Client: Which surface of the target does this nanobody cover? The target is competence protein CoiA from Streptomyces, possibly just one domain of it.

Target sequence: MPFTALHPDAGRLDATQLDLGCAMDWTQIHKSRPRAPLTCPECSWGVHAKVSRYGVRFFCHDPGRPPSCELSNESWEHHMLKLELAGAIRAAGWYAELEVPAKDGSWRADVMASSPDGAQRMAWEAQLSPITVEDIRARTARYRAEKIAVCWVSPHKKPPQWVGAVPGMRVRAPETEGVWVVDDGVAGFDYAAGGWTF

Starting nanobody: QVQLVESGGALVQPGGSLRLSCAASGFTVIEYSMRWYRQAPGKEREWVATIAAFSRSTAYEDSVKGRFTISRDDARNTVYLQMNSLKPEDTAVYYCAKRKKVRHGGFFEFSWGQGTQVTVSS

Predicted starting complex, target first:
């Protein structure tokens, strides 16, 4: 269930932004006639605009989608954490883009934060799957080699071993409608600097 | 078992042309993002070109745009790299790669071929 799609005329659309990131209205692509010709940025399969029962705007793969598109197979928990992170980054006055790929295809960031002056970039990675401390440190260094800071975010009740070893935090979803809660970690959001600190 | 076998590397003069082939087995190439990378001596492997899954959408590294063309033959399960107007800086081992669909910690892993040597020299 990606938050982004490609439109042949407008380029990249972001369902989490009111104007789709391109001065376009949602009604131009949701239940429009003729149907908007959108594709998945990851697998190129056709997608259509959708709204969840909770009012969340996203894109859904058309029937018969190819097996193993990661964005299609992403858990709802992962999907909603990306949305929450983007919202928090924007509330702090930074730009947030979802599902940002490397040009060479080696990575795709869950959320990419950019400072208002464009001088700083930070990847925000929702890390739900197990990963060793050695591996996450190596990936942190790979981001740094491209001048991208990173914050690793875990929604798990049991703290992963890497919390405290890399820039990261642990959060939990609300039991009902509400805000996500930071349970532990070394990260804090600094409004004066416009970014997360460790 | 996934296998990628590159061929077509040769010694050519500057301004010459080559077509590289990547024969794939153990998977269907149209289902994956297929890519060419190259590695010059003493340098890191660098991305050259991509052809997207299920489409003709392509992308190229800036230094090869207009000179190189990636393509796919679905009936032969083969990916090609047509290289025109070759320059000495194109000298490298060229690798075909299948990007695995699973992303782990923000990063993708790849299945690689053995590589084919391209040398551009007068």
């Amino acid at each position: 269930m990606p938050f982004t799609a490609l439109h042949p005329d407008a380029g990249r659309l972001d369902a989490t932004q009111l104007d789709l990131g391109c001065a376009m209205d949602w009604t131009q692509i949701h239940k429009s006639r003729p149907r908007a010709p959108l594709t998945c940025p990851e697998c190129s399969w056709g997608v259509h605009a959708k709204v969840s029962r909770y009012g969340v705007r996203f894109f859904c793969h058309d029937p018969g989608r190819p097996p193993s598109c990661e964005l299609s197979n992403e858990s709802w928990e992962h999907h909603m954490l990306k949305l929450e992170l983007a919202g928090a980054i924007r509330a702090a006055g930074w730009y947030a883009e979802l599902e940002v790929p490397a040009k060479d295809g080696s990575w795709r960031a869950d959320v990419m934060a950019s400072s208002p002056d464009g001088a700083q970039r930070m990847a925000w990675e929702a890390q739900l799957s197990p990963i060793t401390v050695e591996d996450i440190r190596a990936r942190t260094a790979r981001y740094r080699a491209e001048k991208i800071a990173v914050c690793w975010v875990s929604p798990h009740k049991k703290p992963p071993q890497w919390v405290g070893a890399v820039p990261g935090m642990r959060v939990r979803a609300p039991e009902t409608e509400g805000v996500w809660v930071v349970d532990d970690g070394v990260a804090g959001f600094d409004y004066a600097a416009g970014g997360w600190t460790f | 078992q996934v296998q990628l076998v590159e061929s077509g590397g040769a010694l050519v003069q500057p301004g010459g042309s080559l077509r590289l082939s990547c024969a794939a087995s153990g998977f269907t190439v149209i289902e994956y993002s297929m890519r060419w990378y190259r590695q010059a001596p003493g340098k890191e492997r660098e991305w050259v070109a991509t052809i997207a899954a299920f489409s003709r959408s392509t992308a190229y590294e800036d230094s090869v745009k207009g000179r190189f063309t990636i393509s796919r033959d679905d009936a032969r399960n083969t990916v090609y790299l047509q290289m025109n107007s070759l320059k000495p800086e194109d000298t490298a081992v060229y690798y075909c790669a299948k990007r695995k669909k699973v992303r782990h910690g923000g990063f993708f892993e790849f299945s690689w071929g053995q590589g084919t040597q391209v040398t551009v020299s007068s």

Consultant: It covers the target loop from Lys103 to Asp110, neighboring loops around Trp45 and Ser68, and a helix carrying Arg139, Arg142 and Tyr143. Numbering is sequential along each chain, with no antibody scheme. The complexes are models, and every outcome is a prediction drawn from them, not a measurement.

Client: What does R35L do? In CDR1, Arg35 hydrogen-bonds to the backbone of target Asp104.

Consultant: The design is about level by the score, so the start remains the working design. Leu35 only grazes target Asp104, suggesting that the hydrogen bond adds little.

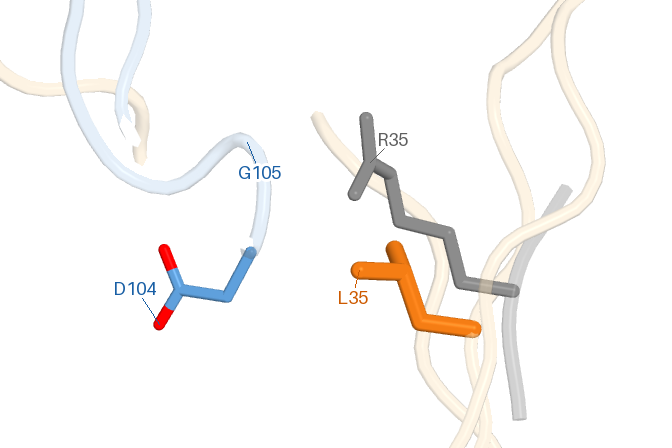
R35L is shown near target Asp104 and Gly105, with the old side chain gray, the new one orange and target residues blue. In every panel, a dashed line is a polar contact in that particular model; the text goes by what most predictions agree on, which may be fewer bonds.

Client: And V102E, in CDR3? Val102 just brushes target Glu70.

Consultant: It is superior by the score and becomes the working design. Glu102 has no lasting target contact, and binder Asp62 loses its salt bridge to target Lys103, so the contacts do not explain the gain.

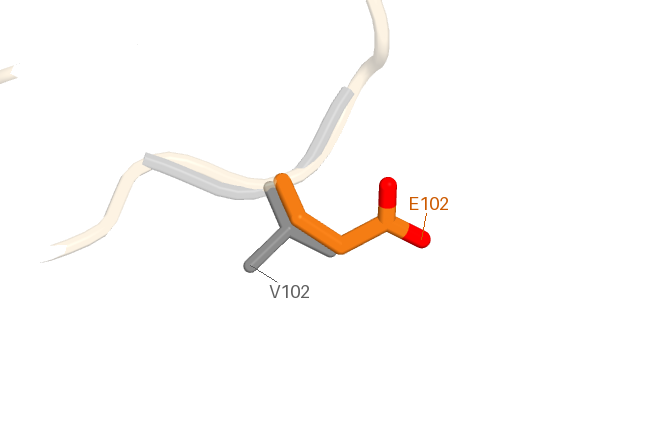
V102E is shown with no target residue close enough to draw.

Client: What about G105L? This CDR3 glycine lightly touches target Gln127, Ile131, Arg139 and Trp152.

Consultant: That design is far inferior by the score, and the glycine stays. The nanobody can no longer be placed reliably, probably because leucine needs more room than this spot offers.

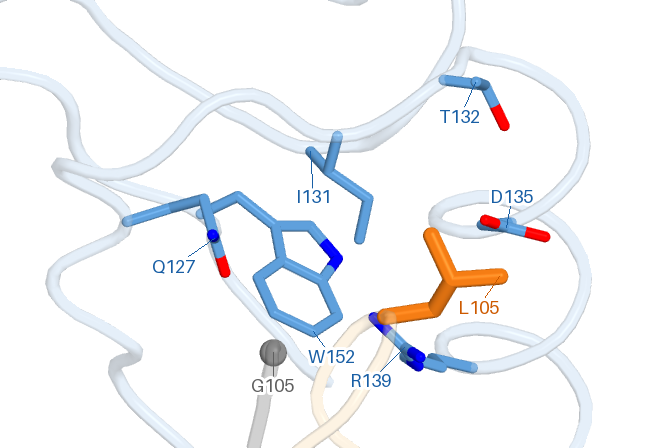
G105L is laid onto the earlier pose, near target Gln127, Ile131, Arg139 and Trp152.

Client: Suppose S55R and K101G come together. Ser55 in CDR2 grazes target Ser44, and Lys101 in CDR3 rests against target Ser68.

Consultant: By the score the pair is superior, and both swaps carry forward. Arg55 hydrogen-bonds to the backbone of target Ser44, while Gly101 skims target Ser68 and Glu70. Binder Tyr32 now meets target Ser68 and binder Phe110 meets target Gly105, though binder Arg35 loses its hydrogen bond. Arginine's reach or the room left by glycine may help, but neither swap can be credited alone.

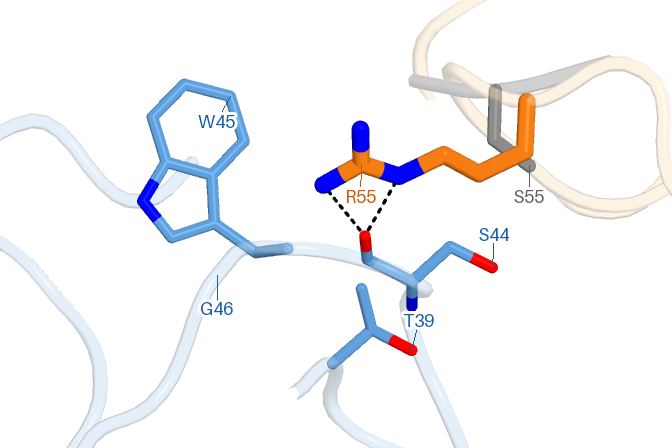
S55R is shown with target Thr39, Ser44, Trp45 and Gly46.

Client: How does R99N fare? Arg99 in CDR3 forms a salt bridge with target Glu42 and a hydrogen bond to the backbone of target Gly105, and lies near the like charge of target Arg108.

Consultant: It comes out far inferior by the score and is dropped. No dependable pose emerges. Short, neutral asparagine cannot form the salt bridge, which likely outweighs any relief from repulsion.

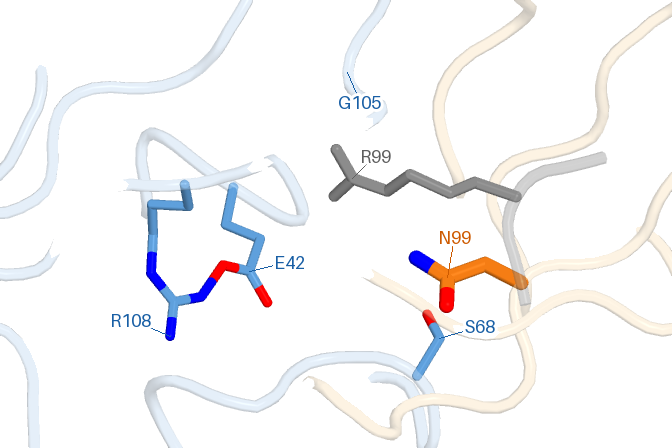
R99N is shown with target Glu42, Ser68, Gly105 and Arg108.

Client: What about S33P? Ser33 in CDR1 has no consistent contact with the target.

Consultant: This design is superior by the score, so Pro33 joins the working design. It only brushes target Glu42, but binder Glu31, Arg55 and Arg99 gain packing against target Pro66, Ser44 and Gly105, respectively. Proline restricts the backbone and may hold CDR1 in a shape that seats nearby residues better.

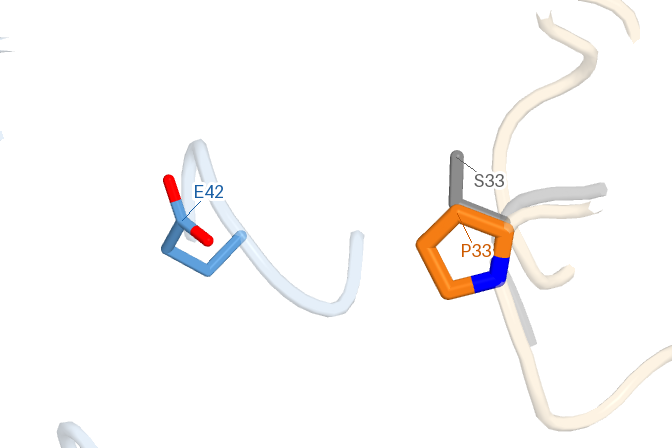
S33P is shown beside target Glu42.

Client: And F108R? Phe108 in CDR3 lies against target Trp107 and Arg108, and shares a backbone hydrogen bond with target Ser106.

Consultant: The result is far inferior by the score, so Phe108 stays. The model finds no convincing placement. The swap presumably gives up aromatic packing while bringing a positive charge beside target Arg108.

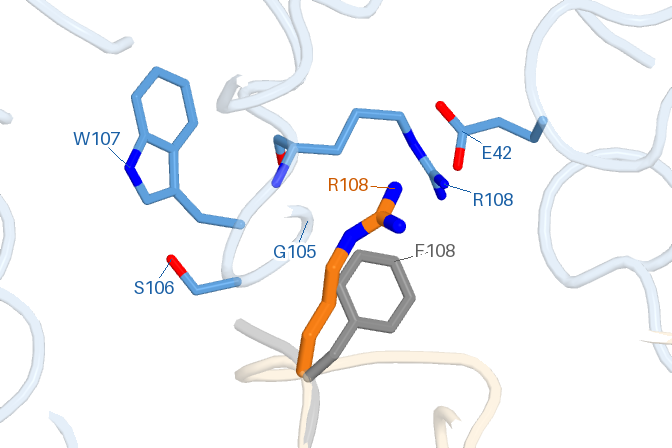
F108R is laid onto the earlier pose, near target Ser106, Trp107 and Arg108.

Client: What happens with E31I plus F107Q? Glu31 in CDR1 touches target Pro66, while Phe107 in CDR3 nestles against target Trp107, Arg139, Arg142 and Tyr143.

Consultant: Together they are far inferior by the score, and neither is kept. The pose is uncertain. Losing the aromatic ring is a plausible cause, but this design cannot separate the two swaps.

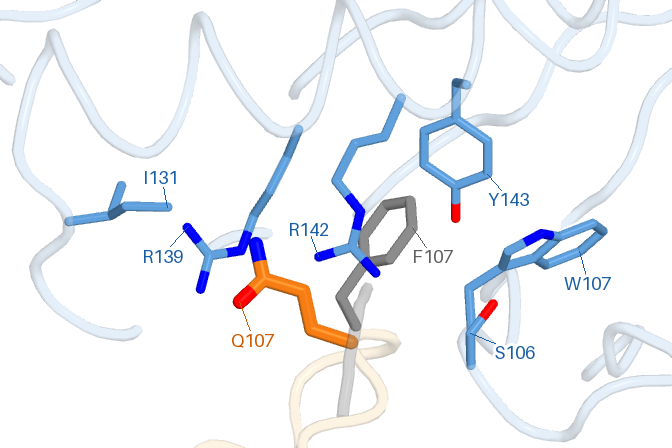
F107Q is laid onto the earlier pose, near target Trp107, Arg139, Arg142 and Tyr143.

Client: How about Y32H? Tyr32 in CDR1 leans on target Ser68.

Consultant: The two designs are comparable by the score, and the working design keeps tyrosine. His32 makes only glancing contact with target Ser68, so close packing there seems dispensable.

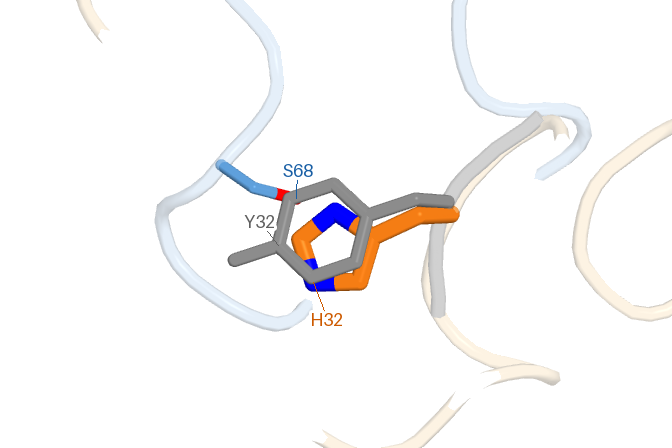
Y32H is shown beside target Ser68.

Client: What does F110G do? Phe110 in CDR3 covers target Gly105 and Ser106.

Consultant: It makes the design far inferior by the score and is set aside. No trustworthy pose remains. Glycine removes the ring that lies on the target loop and may also loosen CDR3.

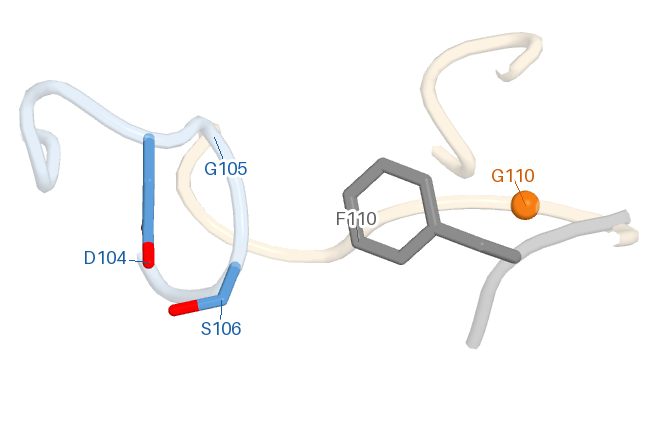
F110G is laid onto the earlier pose, near target Asp104, Gly105 and Ser106.

Client: And R55T with H104R? Arg55 packs against target Ser44 and bonds to its backbone. His104 in CDR3 touches target Ile131, hydrogen-bonds to the backbone of target Pro130, and bonds through its own backbone to target Arg139.

Consultant: The pair is inferior by the score, so neither carries forward. Thr55 scarcely reaches target Ser44, and Arg104 keeps both hydrogen bonds but loses the packing on target Ile131. Binder Glu109 gains a salt bridge with target Arg139, while binder Arg103 stops packing against target Glu70. The losses apparently outweigh the new bridge, though either swap could be responsible.

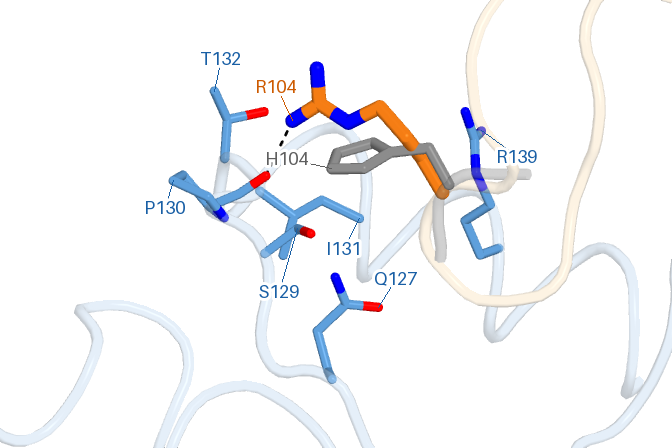
H104R is shown with target Pro130, Ile131 and Arg139.

Client: What about F54N with G105S? Phe54 in CDR2 sits against target Trp45 and Pro66. In the working design, the backbone of binder Gly105 hydrogen-bonds to target Gln127.

Consultant: By the score this design is far inferior, and both swaps are dropped. Asn54 touches target Ser44 and Trp45 but leaves Pro66. Ser105 hydrogen-bonds to target Gln127 and presses against target Arg139 and Trp152. Binder Glu31 and His104 lose packing, and binder Ala53 loses its backbone hydrogen bond to target Ser44. The missing ring, crowding by serine, or both may be the cause.

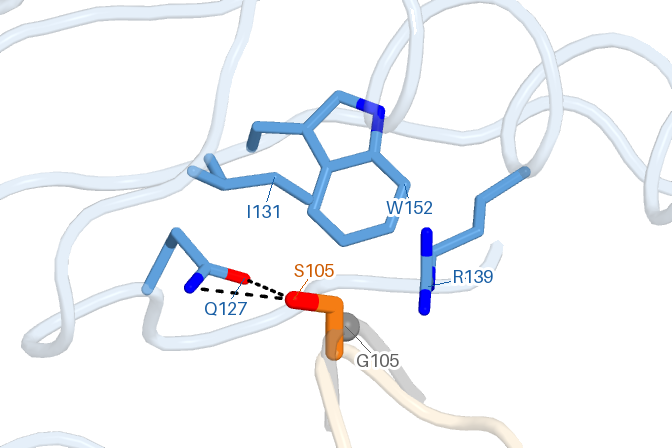
G105S is shown with target Gln127, Ile131, Arg139 and Trp152.

Client: How does G106Y fare? Gly106 in CDR3 pairs backbone to backbone with target Arg108.

Consultant: It is far inferior by the score, so glycine remains. The complex has no well-defined arrangement. Backbone pairing brings the chains close, probably leaving no space for a tyrosine ring.

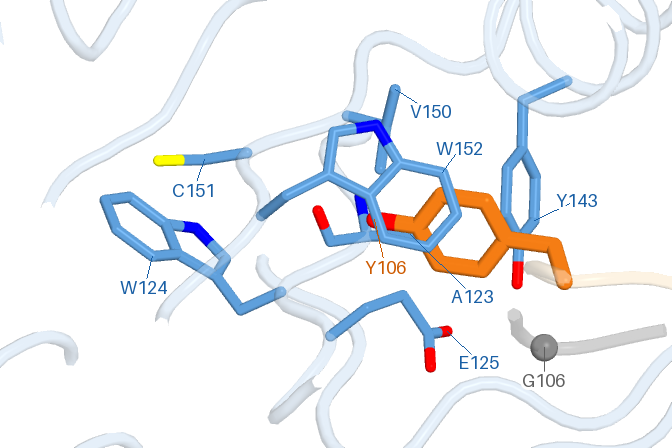
G106Y is laid onto the earlier pose, near target Glu125, Tyr143 and Trp152.

Client: What about F107Q alone, at the ring that meets target Trp107, Arg139, Arg142 and Tyr143?

Consultant: That is inferior by the score, and Phe107 stays. Gln107 still touches target Trp107, Arg139 and Arg142 and adds a hydrogen bond to the Arg139 backbone, but loses Tyr143. Binder His104 and Phe108 gain some packing, while Arg55 loses some. A ring likely suits these aromatic and arginine side chains better than an amide. The larger drop alongside E31I suggests that E31I adds harm in that pairing.

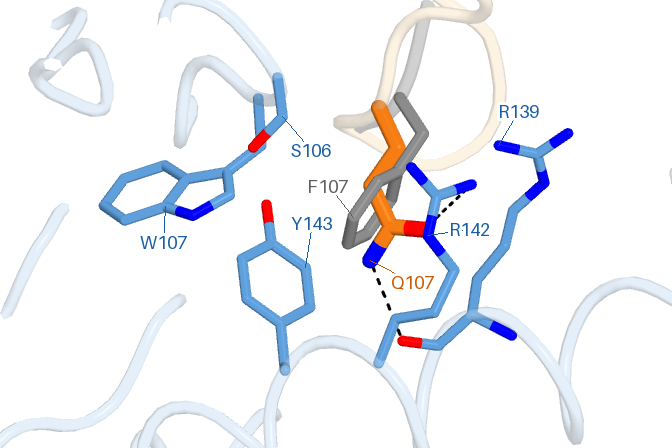
F107Q is shown with target Trp107, Arg139, Arg142 and Tyr143.

Client: And F54P, where Phe54 rests on target Trp45 and Pro66?

Consultant: Proline is far inferior by the score and is not kept. Pro54 holds on to target Trp45 but not Pro66. Binder Glu31 also leaves target Pro66, and binder Arg103 loses packing on target Glu70, although binder Phe108 gains it on target Ser106. Both replacements for Phe54 miss target Pro66, suggesting that a large ring is useful for spanning this patch.

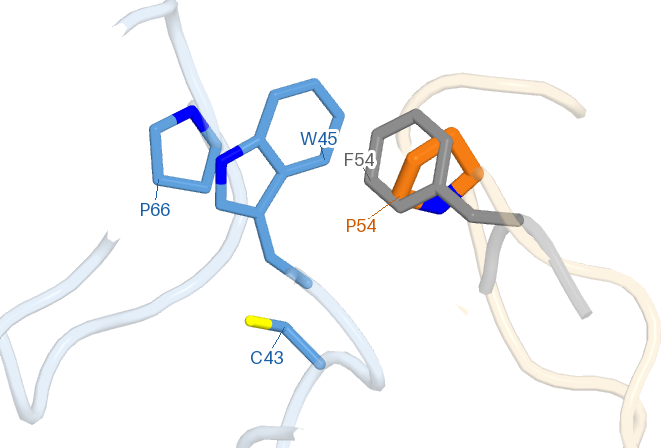
F54P is shown with target Cys43, Trp45 and Pro66.

Client: What does F110T do, given that Phe110 lies over target Gly105 and Ser106?

Consultant: The design is far inferior by the score, leaving the working design unchanged. Thr110 makes no sustained target contact. With glycine and threonine both faring badly, the missing ring is a likelier explanation than flexibility alone.

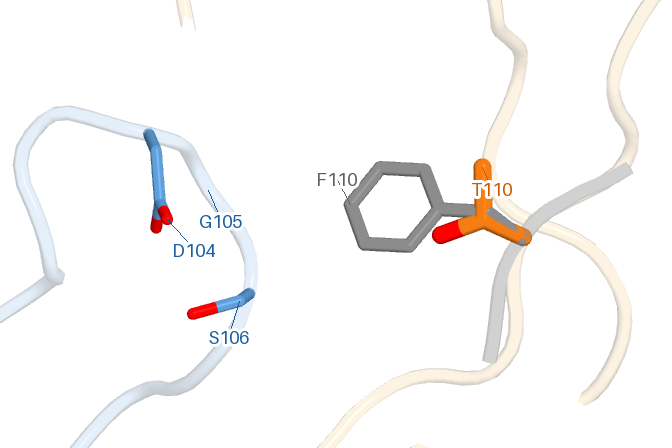
F110T is shown with target Asp104, Gly105 and Ser106.

Client: Which design ranks highest overall?

Consultant: The one carrying S33P, S55R, K101G and V102E. It is far superior to the start by the score, and its interface is predicted with confidence.

Its sequence: QVQLVESGGALVQPGGSLRLSCAASGFTVIEYPMRWYRQAPGKEREWVATIAAFRRSTAYEDSVKGRFTISRDDARNTVYLQMNSLKPEDTAVYYCAKRKGERHGGFFEFSWGQGTQVTVSS

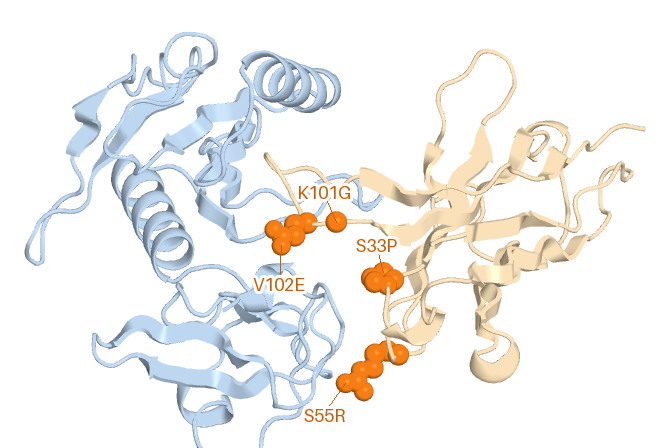
The whole final complex is shown with the target pale blue, the binder pale orange and the side chains that differ from the start as orange spheres.

Client: So what does this target want from a binder?

Consultant: The predictions favor a CDR3 that pairs its backbone with target Ser106 and Arg108 and surrounds that loop with aromatic rings, at binder Phe107, Phe108 and Phe110. Another ring, binder Phe54, spans target Trp45 and Pro66. They also favor glycine at binder positions 105 and 106, where space appears tight, and a long positive side chain at 99 to reach target Glu42. Binder Arg103 forms salt bridges with target Asp110 and Glu125, although no swap tests it.

Around that core, the predictions favor binder Pro33 and Glu102, plus Arg55 and Gly101 taken together, while His32 and Leu35 each make little difference. They weigh against bulk at binder positions 105 and 106, losing the charge at 99, and trading the interface phenylalanines for small, polar or charged residues, even when the replacement offers a new hydrogen bond.